Side-chain changes in a minibinder against a bacterial response regulatory domain

The site on this bacterial response regulatory domain-containing protein posed a problem of mixed chemistry. Small nonpolar residues and threonines lay along a helix that also carried arginines, beside a loop where proline and phenylalanine sat between charged residues. A binder had to cover the nonpolar surface while accommodating the charges around it.

Target sequence: MKVLLIEDDTALQATLQRTLERRGMRVTVCSDGLRALDRWQASVPDLVLLDLSLPGQDGLTVLSQARAQGLSTPVLILTARGTIGDRIVGLNSGADDYLPKPFDLDELEARMRALVRRAAGGVGLAAAA

Starting minibinder, 90 residues: PHLSPAQRRIVREMRRLIRRFPPEQQRELRRQMRVYARNARELREILGEFSPGQREQYRNLTRGYVRGVISDPRDIERMVDLLMRVIAAP

Predicted complex (target, then binder):
């Protein structure tokens, strides 16, 4: 699984990159919201991890621009509880899921894999129920 | 999760501190405590690969999480100390 991580906090970025690489993923990082869309197009990721706890709403702008350009990559938002993340879910912003920080690393991986599975399976595939 | 004796002492101290806050703040602080305790082994391995400066940056990240919930600087620092110690405990 190829992952684009959009996160400017260097400790969280380093922790997530090493965690996900240890779990068999390839991680590309981007710490600059102004360059995130170009990075997204160049790396062609299977999934985007998008942190919205940055100053301002640069992550939300990146997501809106990506969707407007037809990028359909699954997006998991990482955000602080009771913040922009809650409003994004309510506004149908084009994100596919969110996870409040700090988060359980096993839960993070599980949500990431579920999103990629849903995207690969397309609309109409039910979870094995 | 299976906590070591050292980790259990730290969690007990965290619970005493958490009880001093209103219920909604208690709920979020307990959630943060559980995440750090459940991930402690993996986080300890990752932080063991970090430079001293990178470990300090992780402490600052942790402070940010706690500051999002409570405001008294002494309580924030005490909670941060306990969270970092639960990762480090053998």
């Amino acid at each position: 699984m190829k992952v684009l991580l959009i996160e400017d906090d260097t400790a969280l970025q380093a922790t997530l990159q090493r965690t996900l690489e240890r779990r068999g993923m390839r991680v590309t990082v981007c710490s600059d919201g102004l360059r995130a869309l170009d990075r997204w197009q160049a790396s062609v990721p299977d999934l985007v991890l998008l942190d919205l706890s940055l100053p301002g709403q640069d992550g939300l702008t990146v997501l809106s621009q990506a969707r407007a350009q037809g990028l359909s990559t699954p997006v998991l938002i990482l955000t602080a509880r009771g913040t922009i993340g809650d409003r994004i879910v309510g506004l149908n912003s084009g994100a596919d899921d969110y996870l409040p920080k700090p988060f359980d690393l096993d839960e993070l991986e599980a949500r990431m894999r579920a999103l990629v599975r849903r995207a690969a399976g397309g609309v109409g595939l039910a979870a094995a129920a | 999760p299976h906590l070591s004796p050292a980790q259990r002492r730290i969690v007990r101290e965290m619970r005493r501190l958490i009880r001093r806050f209103p219920p909604e703040q208690q709920r979020e602080l307990r959630r943060q405590m559980r995440v750090y305790a459940r991930n402690a082994r993996e986080l300890r391995e990752i932080l063991g690969e970090f430079s001293p400066g990178q470990r300090e940056q992780y402490r600052n990240l942790t402070r940010g999480y706690v500051r999002g919930v409570i405001s008294d600087p002494r309580d924030i620092e005490r909670m941060v100390d306990l969270l970092m110690r639960v990762i480090a405990a053998p």

All structures and binding outcomes were computed rather than measured, so each should be read as a prediction. Each candidate was made from, and compared with, the best design up to that point, called the template.

(1) In mutant N39M/Y65L, predicted target binding was greatly diminished. Binder N39, in helix 2, had hydrogen-bonded to the backbone of target F103 and rested against L105, while binder Y65, in helix 3, had covered target K101 and P102. The candidate could not be placed reliably on the target. Methionine lacks the hydrogen-bonding amide and leucine offers less surface than tyrosine, so either change may have loosened the hold on this loop. Neither was kept.

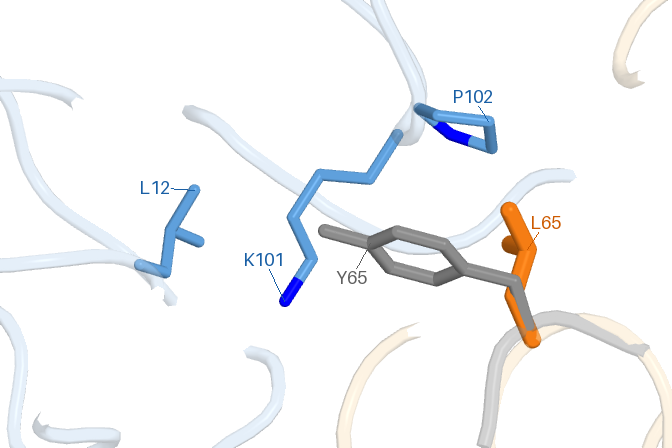
Y65L overlaid on the template's pose, with the old side chain gray, the new one orange and target L12, K101 and P102 blue. Dashes in these pictures mark polar contacts in a single prediction; only those that persist from model to model count as bonds in the text.

(2) Applied to this binder, E45L and F50K were predicted to be highly detrimental to binding. Binder E45 had formed a salt bridge with target R22, and the binder loop residue F50 had lain against target A14 and R18. No dependable bound arrangement emerged. Lysine would bring positive charge near target R18 in place of a nonpolar ring, a plausible penalty, although the changes were not tested separately. Both were discarded.

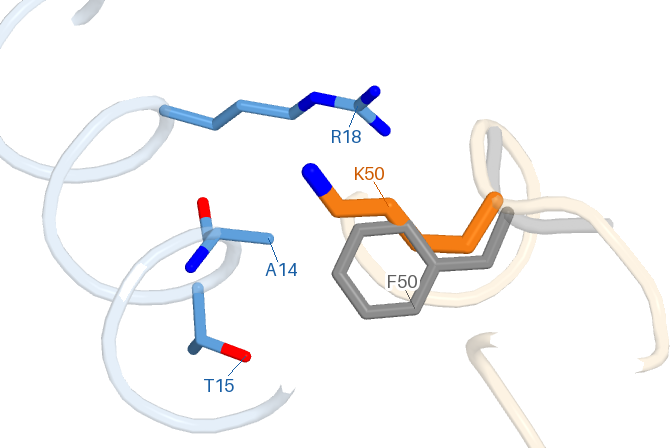
F50K overlaid on the template's pose, beside target A14, T15 and R18.

(3) Swapped into the template, Y36M and E42M severely impaired modelled binding. Binder Y36 had contacted target P102, while binder E42 had paired with target R23 and touched L105. The new contacts were uncertain. Aromatic rings sit well against proline, and methionine supplies neither a ring nor a negative charge, so either loss could have mattered. The template was retained.

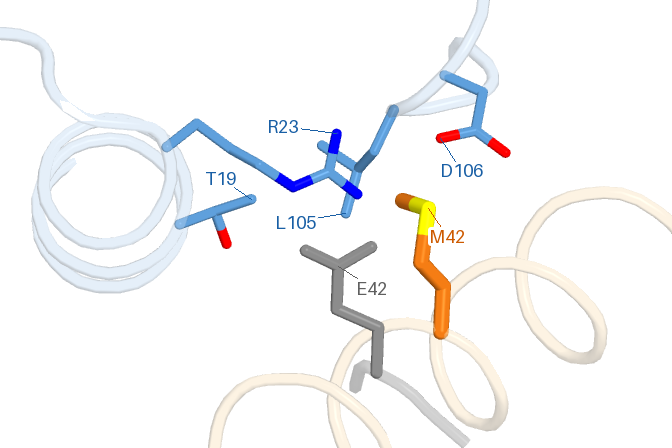
E42M with target T19, R23, L105 and D106.

(4) Predicted engagement of the target by the A37V variant waned sharply. Binder A37 had made no consistent target contact, and the variant had no well-defined placement, so contacts did not explain the result. Valine branches close to the backbone and suits helices less well than alanine, which may have disturbed binder helix 2. Alanine stayed.

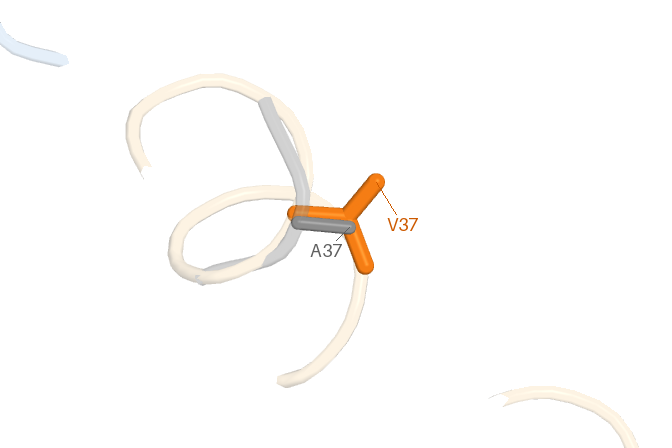
A37V overlaid on the template's pose, with no target residue near enough to draw.

(5) In mutant R55Q/I76V, predicted target binding was enhanced. Neither binder position, in helices 3 and 4 respectively, touched the target consistently before or after. Elsewhere, binder F50 lost contact with target R18, and binder Y58 with target A11. The contacts therefore did not account for the gain, which may have been indirect and could not be assigned to either change. This candidate became the template.

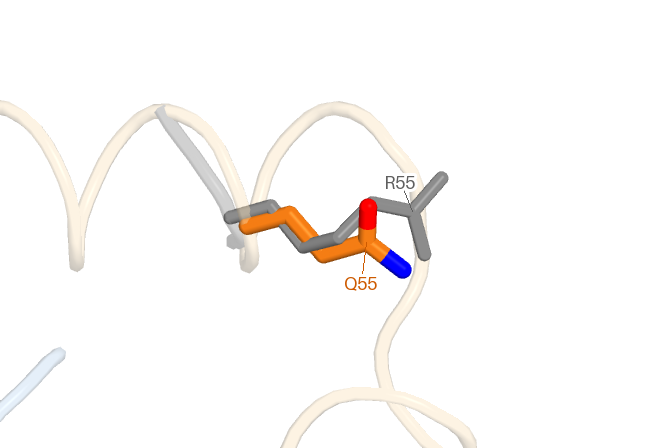
R55Q, with no target residue near enough to draw.

(6) Applied to the new template, L61I was predicted to be strongly detrimental to binding. Binder L61, in helix 3, had sat against target A11 and L12. Isoleucine kept those neighbours and also reached target D9, so an added contact did not mean a better interface. Because the residues are isomers, the loss probably reflected side-chain shape. Leucine was retained.

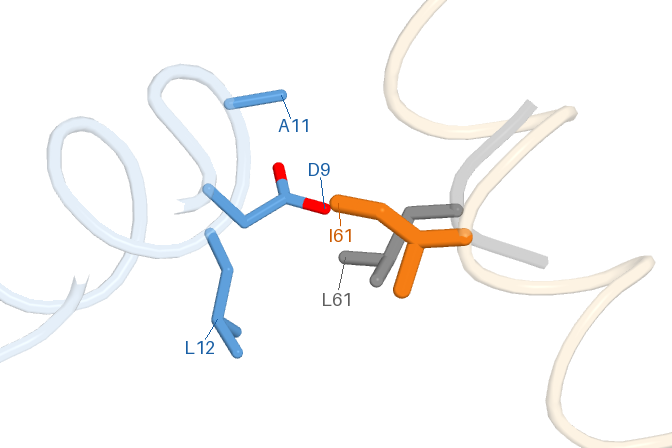
L61I with target D9, A11 and L12.

(7) Swapped into the template, F50Y and L61K greatly impaired computed binding. Binder F50 had touched target A14, and binder L61 had covered target A11 and L12. The candidate's position on the target was unresolved. Both changes put polar groups where nonpolar surfaces had met, and burying a hydroxyl or a charge without a partner could have been costly. Neither was carried forward.

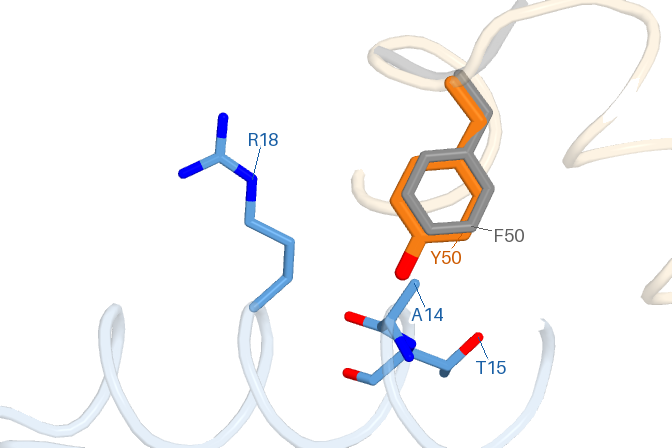
F50Y overlaid on the template's pose, near target A14, T15 and R18.

(8) Modelled engagement by the V35A variant fell steeply. Binder V35, in helix 2, had nestled against target P102 and F103, whereas the alanine variant gave no reliable complex. Alanine favors helices, so the likelier cause was the loss of nonpolar bulk against the target loop. The change was dropped.

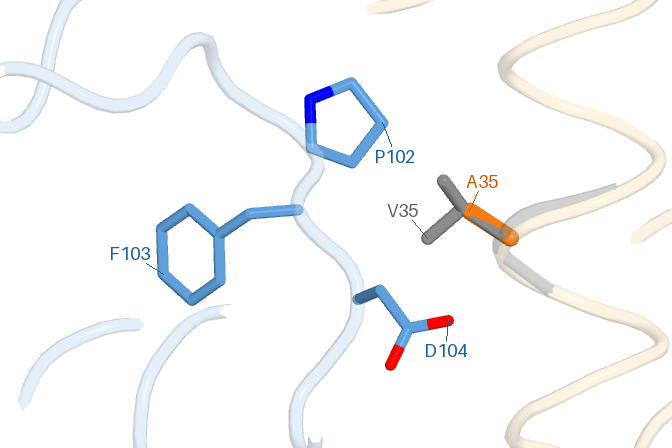
V35A overlaid on the template's pose, beside target P102, F103 and D104.

(9) In mutant I46A, predicted binding was much diminished. Binder I46, in helix 2, had fitted against target R18, T19 and R22, and no convincing bound model was obtained without it. The carbon stems of arginines and the methyl group of threonine can form a nonpolar seat, which alanine was probably too small to fill. Isoleucine stayed.

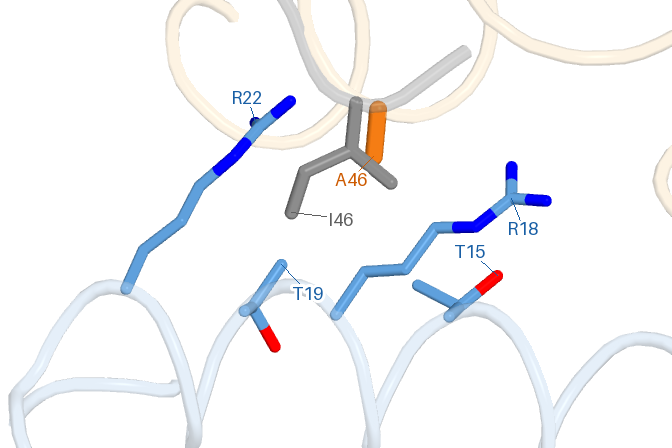
I46A with target T15, R18, T19 and R22.

(10) Applied together, R31Y and V35W were predicted to be very harmful to binding. Binder R31 had hydrogen-bonded to the backbone of target K101 and P102, next to where binder V35 met target P102 and F103. The replacements' contacts could not be established. Tyrosine may have failed to reproduce the arginine's hydrogen bonds, or tryptophan may have crowded the loop. The template was unchanged.

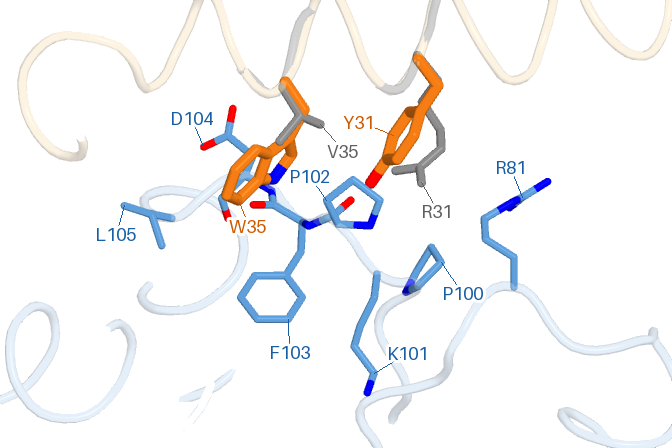
V35W and R31Y overlaid on the template's pose, with target R81 and P100 through L105.

(11) Swapped into the template, I46F and E49S sharply impaired predicted binding. Binder I46 had occupied the surface formed by target R18, T19 and R22, while binder E49 had made salt bridges to both arginines. The candidate lacked a trustworthy placement. A poorly fitting ring, the loss of charge pairing, or both could have been responsible. Both changes were rejected.

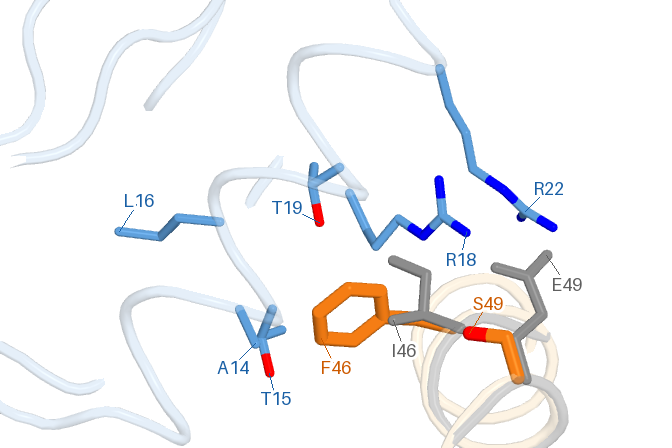
I46F and E49S overlaid on the template's pose, near target residues including T15, R18, T19 and R22.

(12) Computed engagement by the E45D variant weakened greatly. The salt bridge from binder E45 to target R22 gave way to only a glancing contact. Aspartate keeps the charge but is one methylene shorter, which suggested that this helix 2 position needed enough reach to meet the arginine. The change was not kept.

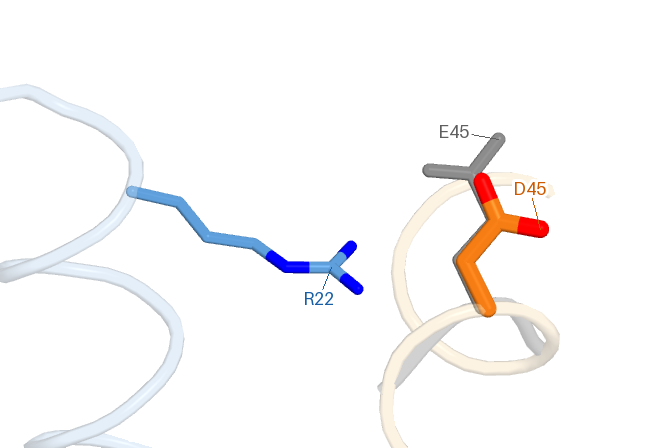
E45D with target R22.

(13) In mutant E45Y, predicted target binding was greatly enhanced. Binder Y45 lay against target R22 in place of the former salt bridge, and binder E49 also lost its bridge to that arginine. An aromatic ring can associate with both the stem and the flat charged group of arginine, which may have outweighed exposed ion pairs. Together with E45D, this implied that reach and contact surface mattered more here than negative charge. This candidate became the template.

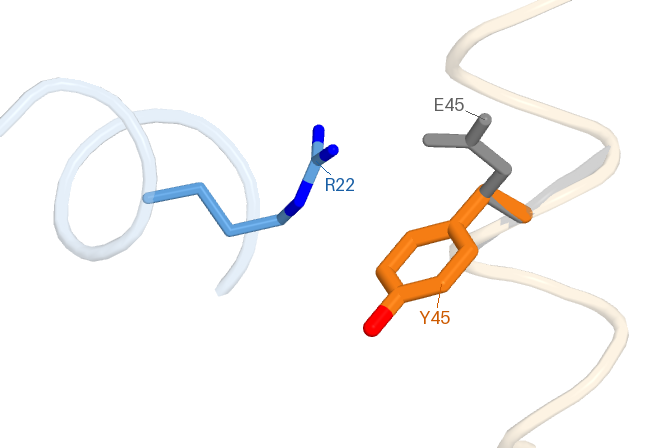
E45Y with target R22.

(14) Applied to this template, L43R and L61V were predicted to be highly detrimental to binding. Binder L43, in helix 2, had met target L105, and binder L61 had met target A11 and L12. The resulting complex was too uncertain to interpret. Arginine placed a charge at a contact between leucines, while valine shortened and reshaped position 61, and either could have spoiled the fit. Both leucines were retained.

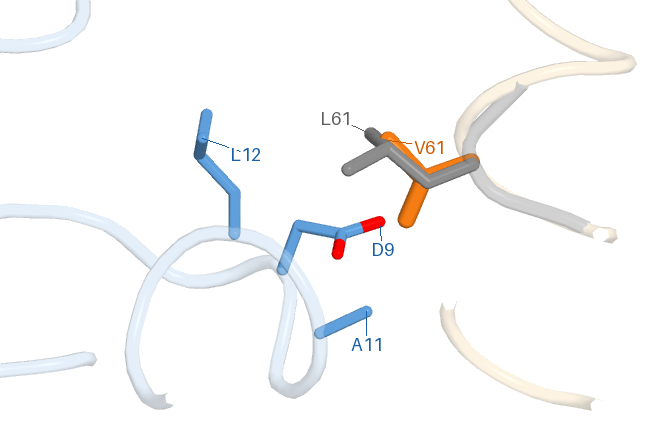
L61V overlaid on the template's pose, beside target D9, A11 and L12.

(15) Swapped into the template, I46W severely impaired modelled binding. Binder I46 had rested on target R18 and T19, and the tryptophan variant found no dependable placement. Alanine had also fared badly, as had the candidate containing phenylalanine, so this position appeared to prefer a medium-sized aliphatic side chain. The change was discarded.

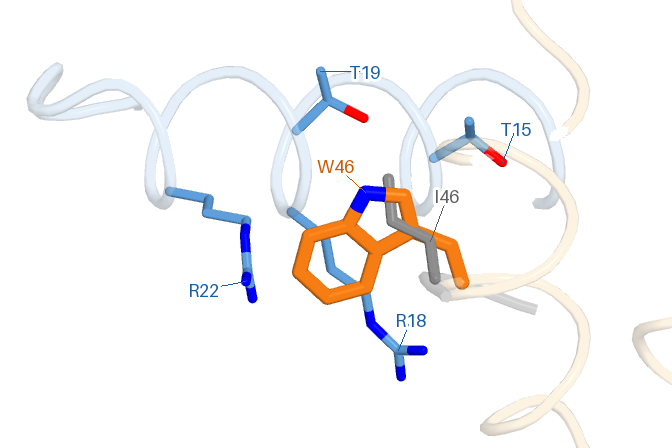
I46W with target T15, R18, T19 and R22.

(16) Predicted engagement by the G53R/G68R variant intensified. Neither glycine, both in binder helix 3, had made a lasting target contact. Binder R53 made none either, but binder R68 reached target A80, despite lying near the like charge of target K101. The added contact may have helped, as may replacing flexible glycines within a helix, but neither change was isolated. Both were kept.

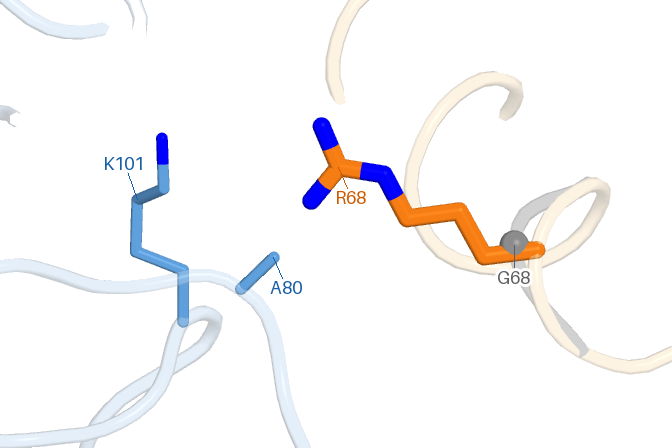
G68R with target A80 and K101.

The best design overall carried E45Y, G53R, R55Q, G68R and I76V. It was predicted to bind far better than the starting minibinder, and its interface was modelled with confidence.

Final sequence: PHLSPAQRRIVREMRRLIRRFPPEQQRELRRQMRVYARNARELRYILGEFSPRQQEQYRNLTRGYVRRVISDPRDVERMVDLLMRVIAAP

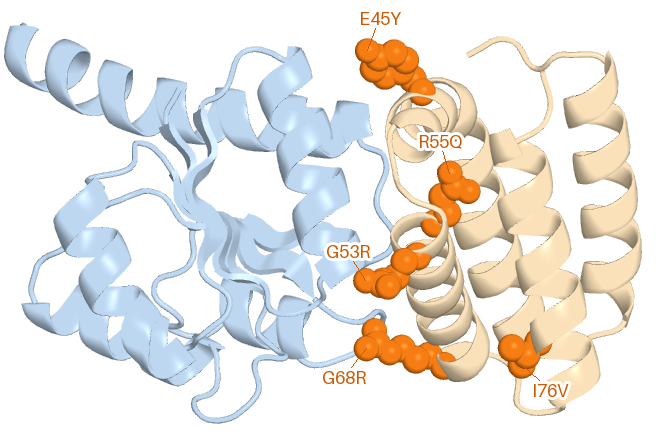
The whole final complex, with the target pale blue, the binder pale orange and the side chains that differ from the start as orange spheres.

Along target K101 to L105, the predictions favored a combination of backbone hydrogen bonds, from binder R31 and N39, and nonpolar or aromatic cover, from binder V35, Y36, L43 and Y65. Of these, only V35 was tested alone. Along the target helix, they favored binder leucine at 61, isoleucine at 46 and a tyrosine at 45 reaching target R22, with binder F50 and Y58 covering neighbouring small residues. Complementary charges completed the final model: binder E28 paired with target R81, binder R38 with target D104, binder E42 with target R22 and R23, and binder E49 with target R18.

The predictions disfavored shrinking binder positions 35, 45 or 46, placing a large ring at 46, and introducing branching near the backbone at 37 or 61. Paired changes suggested, less directly, avoiding positive charge at the nonpolar binder positions 43, 50 and 61. Overall, they favored closely fitted nonpolar side chains, hydrogen bonds to the target loop's backbone and an aromatic ring against target R22.